Computed replacements at the interface of a VH/VL binder and a bacterial DUF2218 domain protein

The target is a DUF2218 domain-containing protein from Bacteria, and the binder is an antibody Fv built from a VH and a VL chain. Every structure and every statement about binding below comes from computation: outcomes reflect how good a modelled interface looks, and no experiment stands behind them. Residues are numbered sequentially along each chain as shown.

Target: MPTSTAAVATDRGGRYIKQLCSHFSKKAESVYDESSGHTVFEFGEARMTATDTELRLEVSAADEPLLGRVEYVVADHLERFAARDGLTVEWRRDT

Starting design: VH: QVQLVQSGAEVKKPGSSVKVSCKASGYNFGDSSLHWVRQAPGQGLEWIGYIDLWADETEYNQKFKDKATITADESTNTAYMELSSLRSEDTAVYYCARFFRNRYYWGQGTLVTVSS VL: DIQMTQSPSTLSASVGDRVTITCSASSSVKYVHWYQQKPGKAPKLLIYTTSKLASGVPARFSGSGSGTEFTLTISSLQPDDFATYYCHQEGEEDSTFGQGTKVEVK

In the starting model, VH covers a largely helical face of the target. Trp54 of CDR-H2 sits among target residues His23, Phe24, Lys27, Phe41, Phe43, Val73 and His77. Around it lie charged pairs: VH Asp31 with target Arg69, VH Asp52 with target Arg80, and VH Glu57 with target Lys26. In CDR-H3, Arg98 hydrogen-bonds to target Tyr72, Phe99 lies against Arg80, and Asn102 reaches the Gly86-Leu87 loop. VL holds the edge, where Lys30 and Tyr31 rest near target Asp85, Glu92 bonds to Gln19, and Asp94 pairs with Arg84. Each mutant below is compared with the parent, the best design so far.

The first mutant combines VH F100M with VL Y31R, and the pair is predicted to be a large loss for binding; the parent stays. In the parent, VH Phe100 lies against target Tyr72, and VL Tyr31 covers Asp85 and Gly86. The mutant's modelled pose is too uncertain to compare contacts. A likely factor is that Arg31 puts a positive charge near target Arg84, where the parent has a neutral ring.

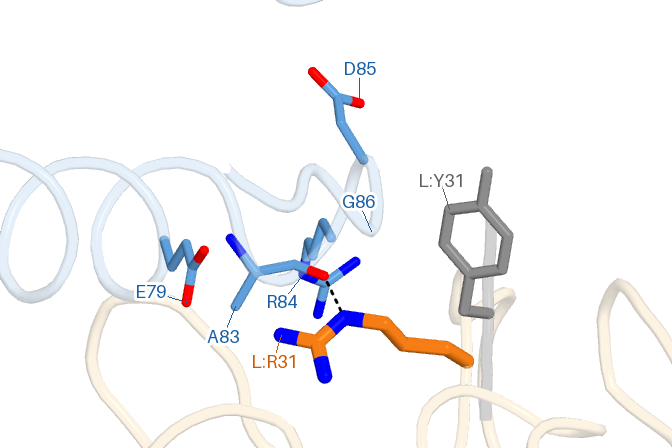
VL Y31R, with the old side chain in gray, the new one in orange and target residues including Arg84, Asp85 and Gly86 in blue. These views use one predicted model apiece and draw its polar contacts as dashes; the text counts only contacts that most of the models share.

After VH Y27K and VH D31F, both in CDR-H1, the modelled affinity for the target is much lower, and the parent is retained. Tyr27 only grazes target Tyr72, whereas Asp31 pairs with Arg69 and also lies against Tyr72 and Val73. No reliable pose emerges for the mutant. Phenylalanine has no charge to offer Arg69, which probably contributes to the loss.

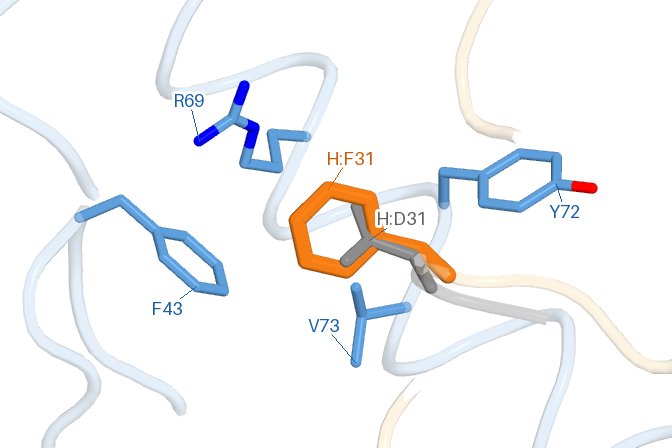
VH D31F beside target residues Arg69, Tyr72 and Val73.

The mutant containing VH W54F and VL Y31F is predicted to bind the target more tightly, and it becomes the new parent. Phe54 keeps its contacts with target Phe24, Phe41, Phe43, Val73 and His77, but gives up those with His23 and Lys27, including a backbone hydrogen bond to Lys27. Phe31 still covers Asp85 and Gly86. Elsewhere, VH Ser32 gains a hydrogen bond to Tyr72, and VH Arg101 touches Glu79 and Thr88. Perhaps the smaller ring suits the greasy pocket better, but the contacts alone do not settle it.

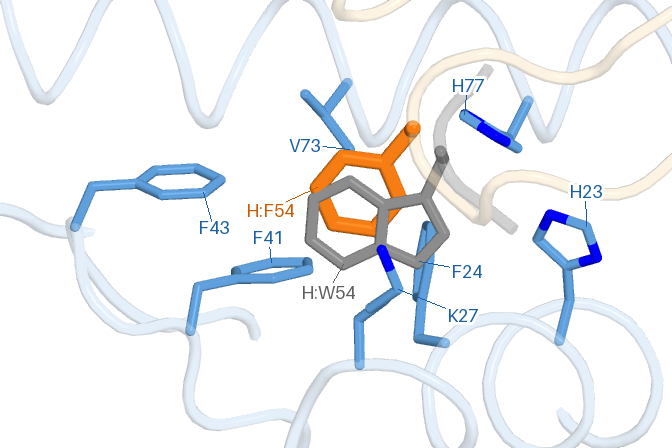
VH W54F among target residues Phe24, Phe41, Phe43, Val73 and His77.

The next variant carries VH D31Q and VH E57W, and its computed verdict is strongly destabilizing for binding; the parent is unchanged. Both parent residues are acidic and face basic partners, Asp31 pairing with target Arg69 and Glu57 with target Lys26. The mutant has no dependable pose. Since glutamine and tryptophan are both uncharged, neither salt bridge can form, a plausible reason for the drop.

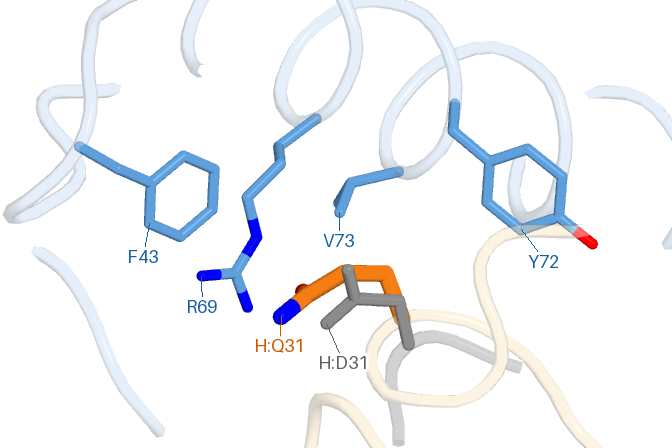
VH D31Q near target residues Arg69, Tyr72 and Val73.

The affinity of the binder following VH F54Y and VH R98L, with the parent as reference, is predicted to decrease greatly, so the parent stands. Phe54 fills the pocket lined by target Phe24, Phe41, Phe43, Val73 and His77, while Arg98 hydrogen-bonds to Tyr72. The model cannot place the mutant with confidence. Tyrosine would bring a polar hydroxyl into a mostly hydrophobic pocket, which may count against it, though the change at Arg98 could matter as much.

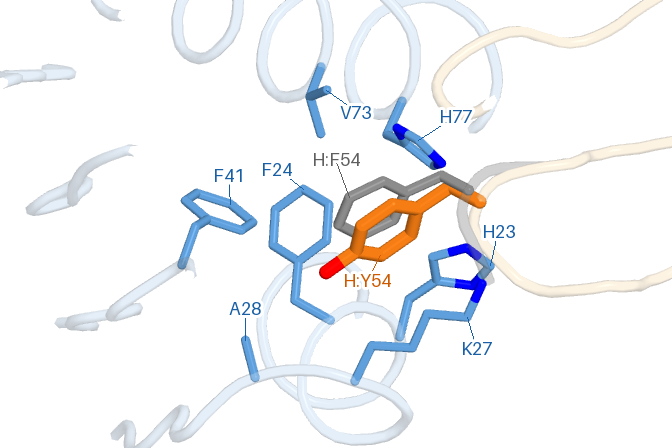
VH F54Y with target residues including Phe24, Phe41, Val73 and His77.

The pair VH A55V and VH F100H is predicted to be a gain for binding and is carried forward as the new parent. Val55 touches target Lys26 as well as His23, where alanine reaches only His23. His100 forms a hydrogen bond to target Asp76, whereas Phe100 makes only marginal contact there and with Tyr72. Phe54 also regains contact with Lys27. An imidazole can hydrogen-bond to an acidic residue and a phenyl ring cannot, which may explain part of the gain; the share of each replacement is unknown.

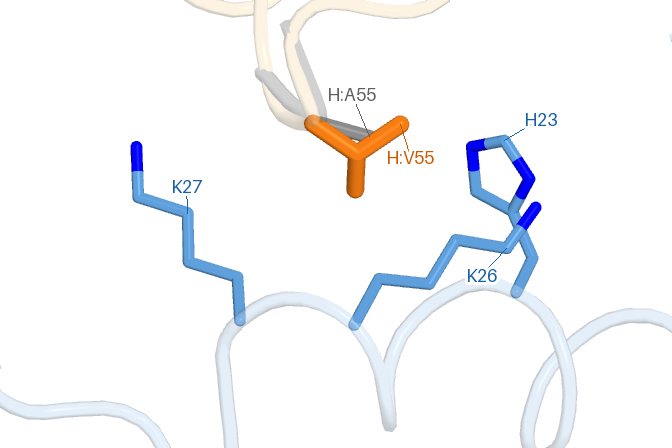
VH A55V beside target residues His23, Lys26 and Lys27.

After VH F99M and VL K30H, the predicted affinity for the target is lower, and the parent is kept. Phe99 lies against target Arg80 and Ala83; Met99 leaves both and makes only a backbone hydrogen bond to Tyr72. His30 exchanges the lysine's salt bridge with Asp85 for hydrogen bonds to the backbone of Arg84 and Asp85, and touches Gly86 too. VH Asn28, Ser33 and Asp52 each lose some packing. The missing aromatic ring at position 99 may be part of the cost.

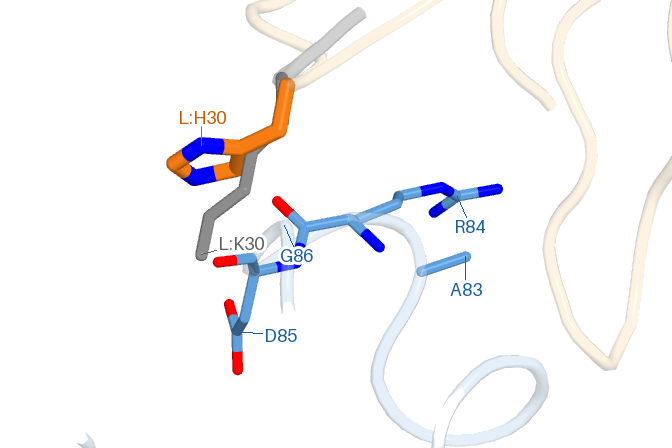
VL K30H near target residues Arg84, Asp85 and Gly86, with the earlier binder laid onto the new pose.

The mutant containing VH D52W and VL F31W is predicted to bind the target much more loosely, and the parent remains in place. Asp52 is a hub in CDR-H2, hydrogen-bonding to target His23 and His77 and pairing with Arg80; Phe31 covers Arg84, Asp85 and Gly86. No trustworthy pose is found for the mutant. Tryptophan at position 52 cannot supply the negative charge that faces Arg80, a probable contributor.

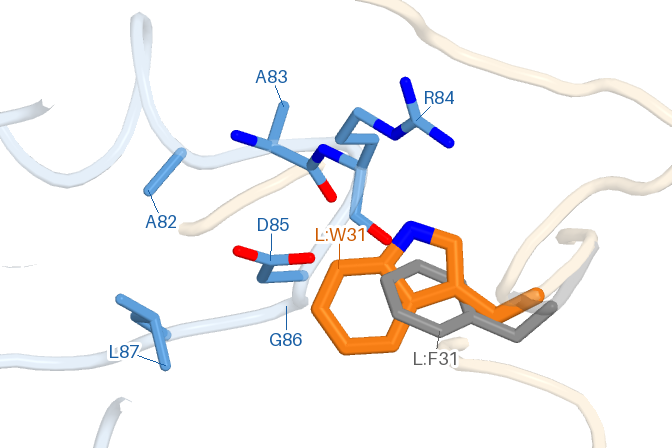
VL F31W with target residues Arg84, Asp85 and Gly86, the variant laid onto the parent's pose.

A variant with VH R101Y and VL G91R follows, and its computed verdict is strongly destabilizing for binding; the parent is not replaced. Arg101 forms salt bridges with target Glu79 and Glu90, while Tyr101 turns instead to Gly86, hydrogen-bonding to its backbone. Gly91 has only a marginal contact with target Arg84, and Arg91 finds no lasting partner. VH Tyr50 also loses its hydrogen bond to Arg80. Neutral tyrosine leaves the two glutamates without their basic partner, which probably hurts.

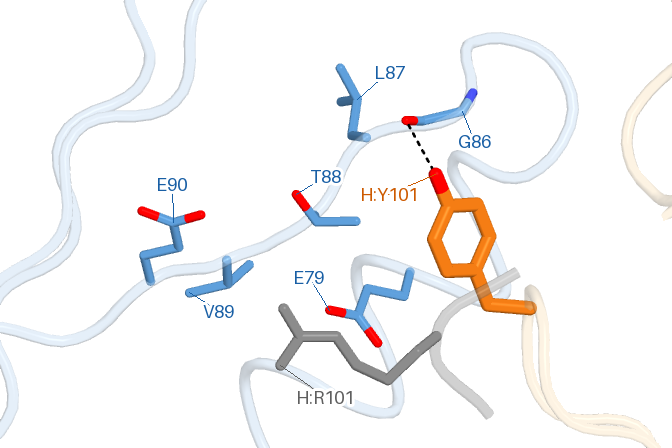
VH R101Y near target residues Glu79, Gly86, Thr88 and Glu90.

The affinity of the binder following VH D31S and VH S33F, with the parent as reference, is predicted to decrease, and the parent stays. Ser31 keeps a hydrogen bond to target Arg69 and contact with Val73, but not the salt bridge or the packing against Tyr72. Phe33 gains His77 yet gives up the serine's hydrogen bond to Arg80. A new salt bridge between VL Glu90 and Arg80 does not make up the difference. Replacing a charged pair with a neutral hydrogen bond plausibly weakens the contact with Arg69.

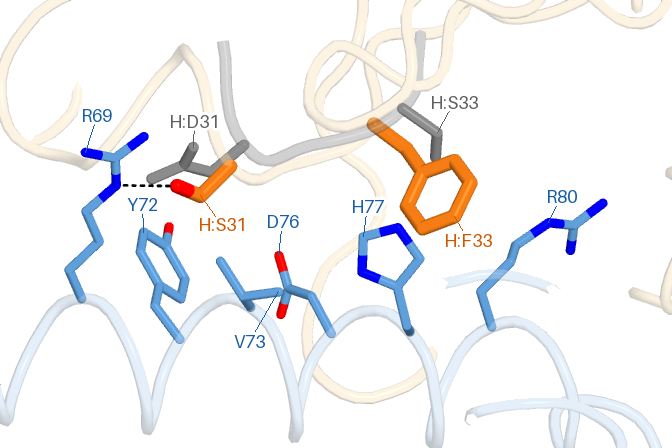
VH D31S and VH S33F with target residues Arg69, Tyr72, His77 and Arg80.

VH D31P with VH S32T is predicted to be a loss for binding, and the parent is unchanged. Pro31 still touches target Arg69 and Val73 but cannot form a salt bridge. Thr32 rests against Tyr72 and Asp76, without the hydrogen bond that Ser32 makes to Tyr72. VH Glu74 now pairs with Arg69, while Arg98 loses its hydrogen bond to Tyr72. The loss of charge at position 31 is a likely factor, even with Glu74 partly filling the role.

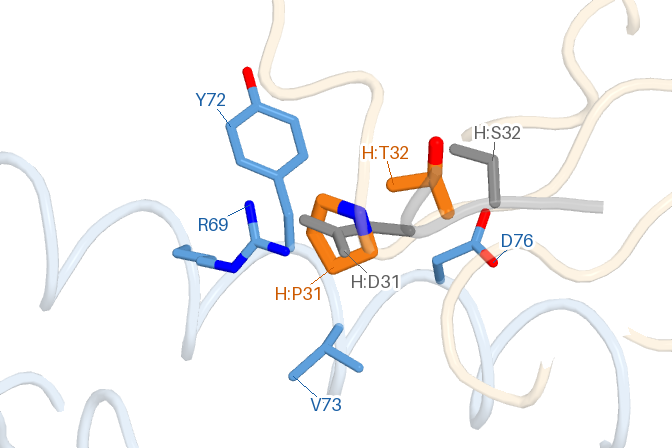
VH D31P and VH S32T beside target residues Arg69, Tyr72, Val73 and Asp76.

After VH S33K and VH F54W, the modelled affinity for the target is much lower, so the parent is retained. Ser33 hydrogen-bonds to target Arg80, and Phe54 occupies the pocket between Phe24, Phe41, Phe43, Val73 and His77. The mutant's pose is unresolved. Lysine sets a second positive charge close to Arg80, and this repulsion may be important, since the starting design already accommodates tryptophan at position 54.

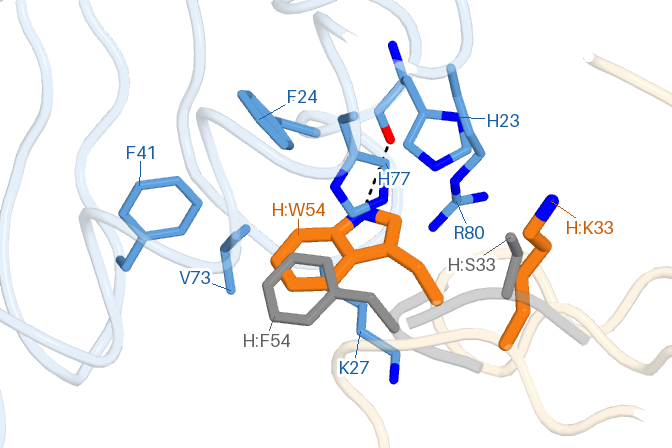
VH F54W and VH S33K with target residues including Phe24, Val73, His77 and Arg80.

The mutant containing VH D31E and VH R101Q is predicted to bind the target much more loosely, and the parent holds. Asp31 pairs with target Arg69, and Arg101 with Glu79 and Glu90. Again the model offers no firm pose. Glutamate preserves the charge at position 31 on a longer side chain, but glutamine abolishes it at position 101, so the lost pairing with the two glutamates is one plausible cause.

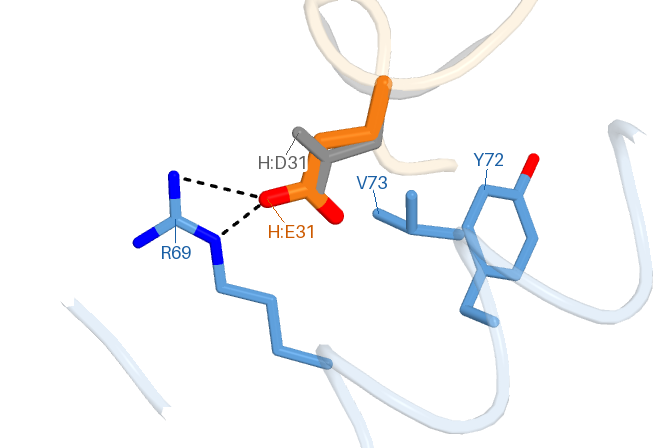
VH D31E near target residues Arg69, Tyr72 and Val73.

The next variant combines VH L53I with VL E90Q, and its computed verdict is stabilizing for binding; it becomes the new parent. Neither Leu53 nor Ile53 has a lasting contact with the target. Gln90 keeps what Glu90 has, namely packing against target Ala83 and a backbone-to-backbone hydrogen bond with Arg84. Elsewhere, VL Asp94 pairs with Arg84 and VH Asp52 packs against Arg80, while VL Phe31 leaves Arg84. These shifts accompany the gain, but the direct contacts of the replaced residues do not explain it.

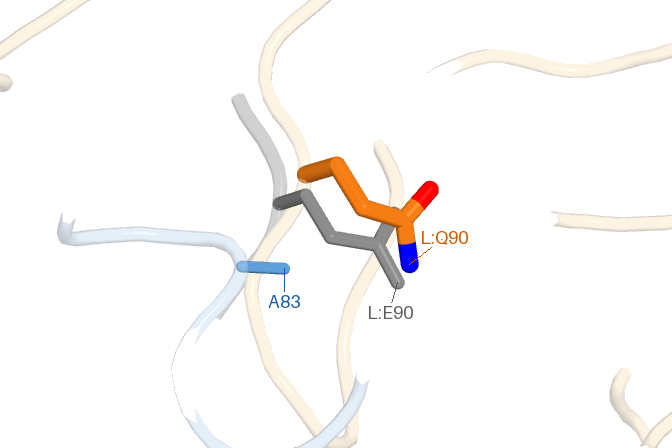
VL E90Q beside target residue Ala83.

The affinity of the binder following VH D31S and VH R98T, with the parent as reference, is predicted to decrease greatly, and the parent is kept. Ser31 touches target Tyr72 and Val73 but no longer engages Arg69. Thr98 has no steady contact, whereas Arg98 hydrogen-bonds to Tyr72. VH Ser32 loses its bond to Tyr72, and VH Tyr50 comes away from Arg80. The lost charge opposite Arg69 probably contributes, though the two replacements cannot be separated.

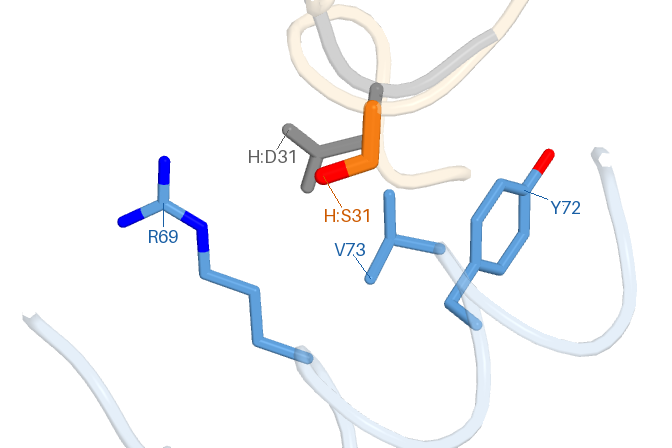
VH D31S near target residues Arg69, Tyr72 and Val73.

VH Y27L with VH R98N is predicted to be a large loss for binding, and the parent stays. Tyr27 brushes target Tyr72, and Leu27 has no steady contact. Asn98 likewise misses Tyr72, to which Arg98 hydrogen-bonds. His100 and Arg101 pick up packing, but VH Asn28, Ser33 and Asp52 lose some. Asparagine is much shorter than arginine and may simply not reach.

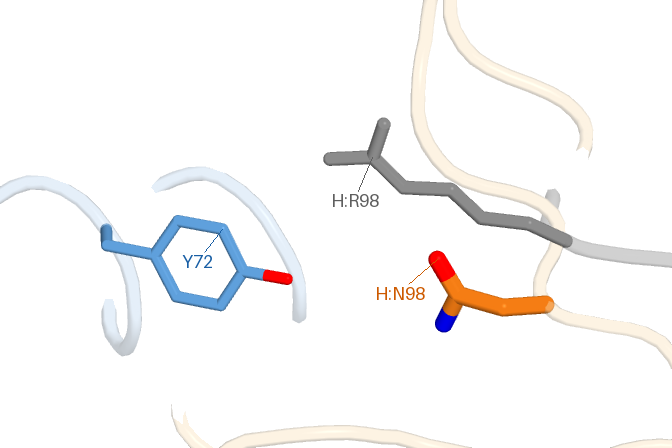
VH R98N beside target residue Tyr72.

After VH E57D and VL K30I, the predicted affinity for the target is lower, and the parent remains. Asp57 retains the salt bridge with target Lys26 but not the packing against it. Ile30 touches Arg84 as well as Asp85. VH Ser33 and Asp52 both lose packing against Arg80. The shorter aspartate may cover Lys26 less well, although the lysine's lost charge near Asp85 could also matter.

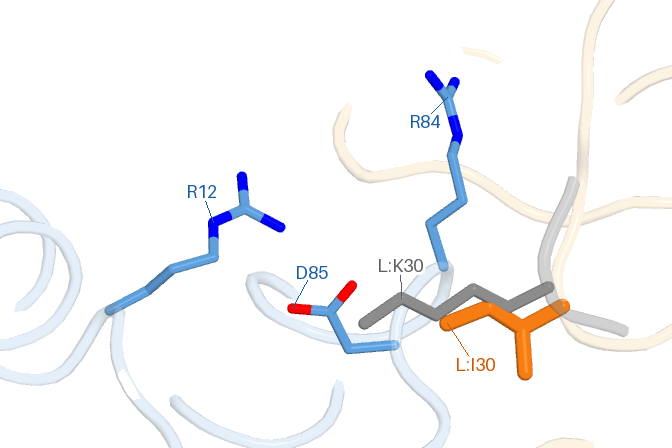
VL K30I with target residues Arg12, Arg84 and Asp85.

The mutant containing VH N28F and VL E92D is predicted to bind the target more loosely, and the parent is not displaced. Phe28 adds contact with target Gly68 and Arg69 to the asparagine's packing against Tyr72. Asp92 abandons Gln19 and Phe81 and pairs with Arg15 and Arg84 instead. In exchange, VL Asp94 loses its salt bridge with Arg84, and Gln90 its backbone hydrogen bond there. The new charged pairs thus seem to come at the expense of existing ones.

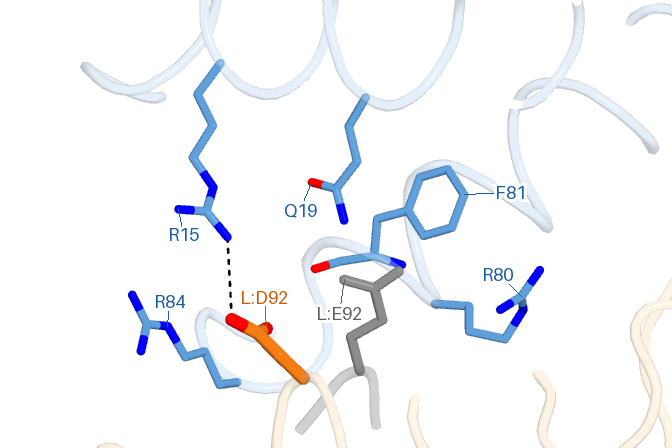
VL E92D among target residues Arg15, Gln19, Phe81 and Arg84.

The best design overall is therefore the parent that carries VH L53I, W54F, A55V and F100H together with VL Y31F and E90Q. It is predicted to bind far better than the starting design.

Final design: VH: QVQLVQSGAEVKKPGSSVKVSCKASGYNFGDSSLHWVRQAPGQGLEWIGYIDIFVDETEYNQKFKDKATITADESTNTAYMELSSLRSEDTAVYYCARFHRNRYYWGQGTLVTVSS VL: DIQMTQSPSTLSASVGDRVTITCSASSSVKFVHWYQQKPGKAPKLLIYTTSKLASGVPARFSGSGSGTEFTLTISSLQPDDFATYYCHQQGEEDSTFGQGTKVEVK

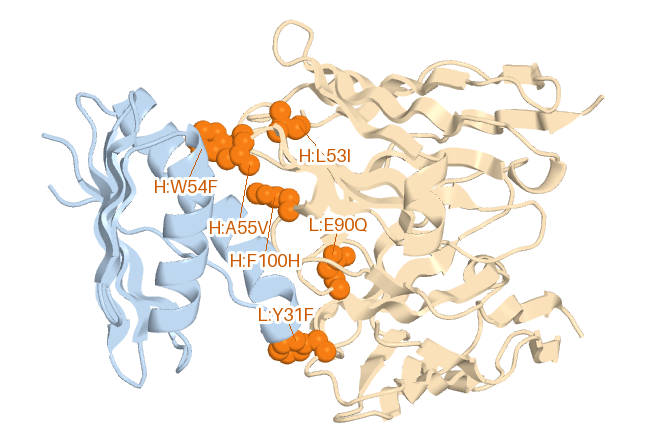
The whole final complex, with the target in pale blue, the binder in pale orange and the side chains that differ from the start as orange spheres.

The predictions favor a binder that presents a hydrophobic ring to the pocket and matches the charges around it. Because every mutant carries two replacements, these lessons belong to positions only tentatively. At VH position 54, phenylalanine is preferred among target Phe24, Phe41, Phe43, Val73 and His77; tryptophan serves in the starting design, and tyrosine appears only in a much weaker mutant. Valine at position 55 adds contact with Lys26.

The basic target residues call for acidic partners: VH Asp31 for Arg69, Asp52 for Arg80 and Glu57 for Lys26. Every replacement tried at these positions accompanies a predicted loss, even the charge-conserving D31E and E57D, so length may matter as well as charge. Conversely, VH Arg101 suits Glu79 and Glu90, and neutral substitutes there are best avoided. VH Arg98 appears worth keeping for Tyr72, since leucine, threonine and asparagine all coincide with large losses. Phe99 seems useful against Arg80 and Ala83, and histidine at position 100 can engage Asp76. Small Ser33 is favored near Arg80 over lysine or phenylalanine.

On VL, phenylalanine at position 31 fits beside Asp85 and Gly86, while arginine and tryptophan accompany large losses. Lys30, Glu92 and Asp94 are best left as they are, and glutamine is accepted at position 90. Above all, the predictions advise against stripping charge from a paired residue, adding positive charge near Arg80 or Arg84, and trading an established contact for a new one nearby.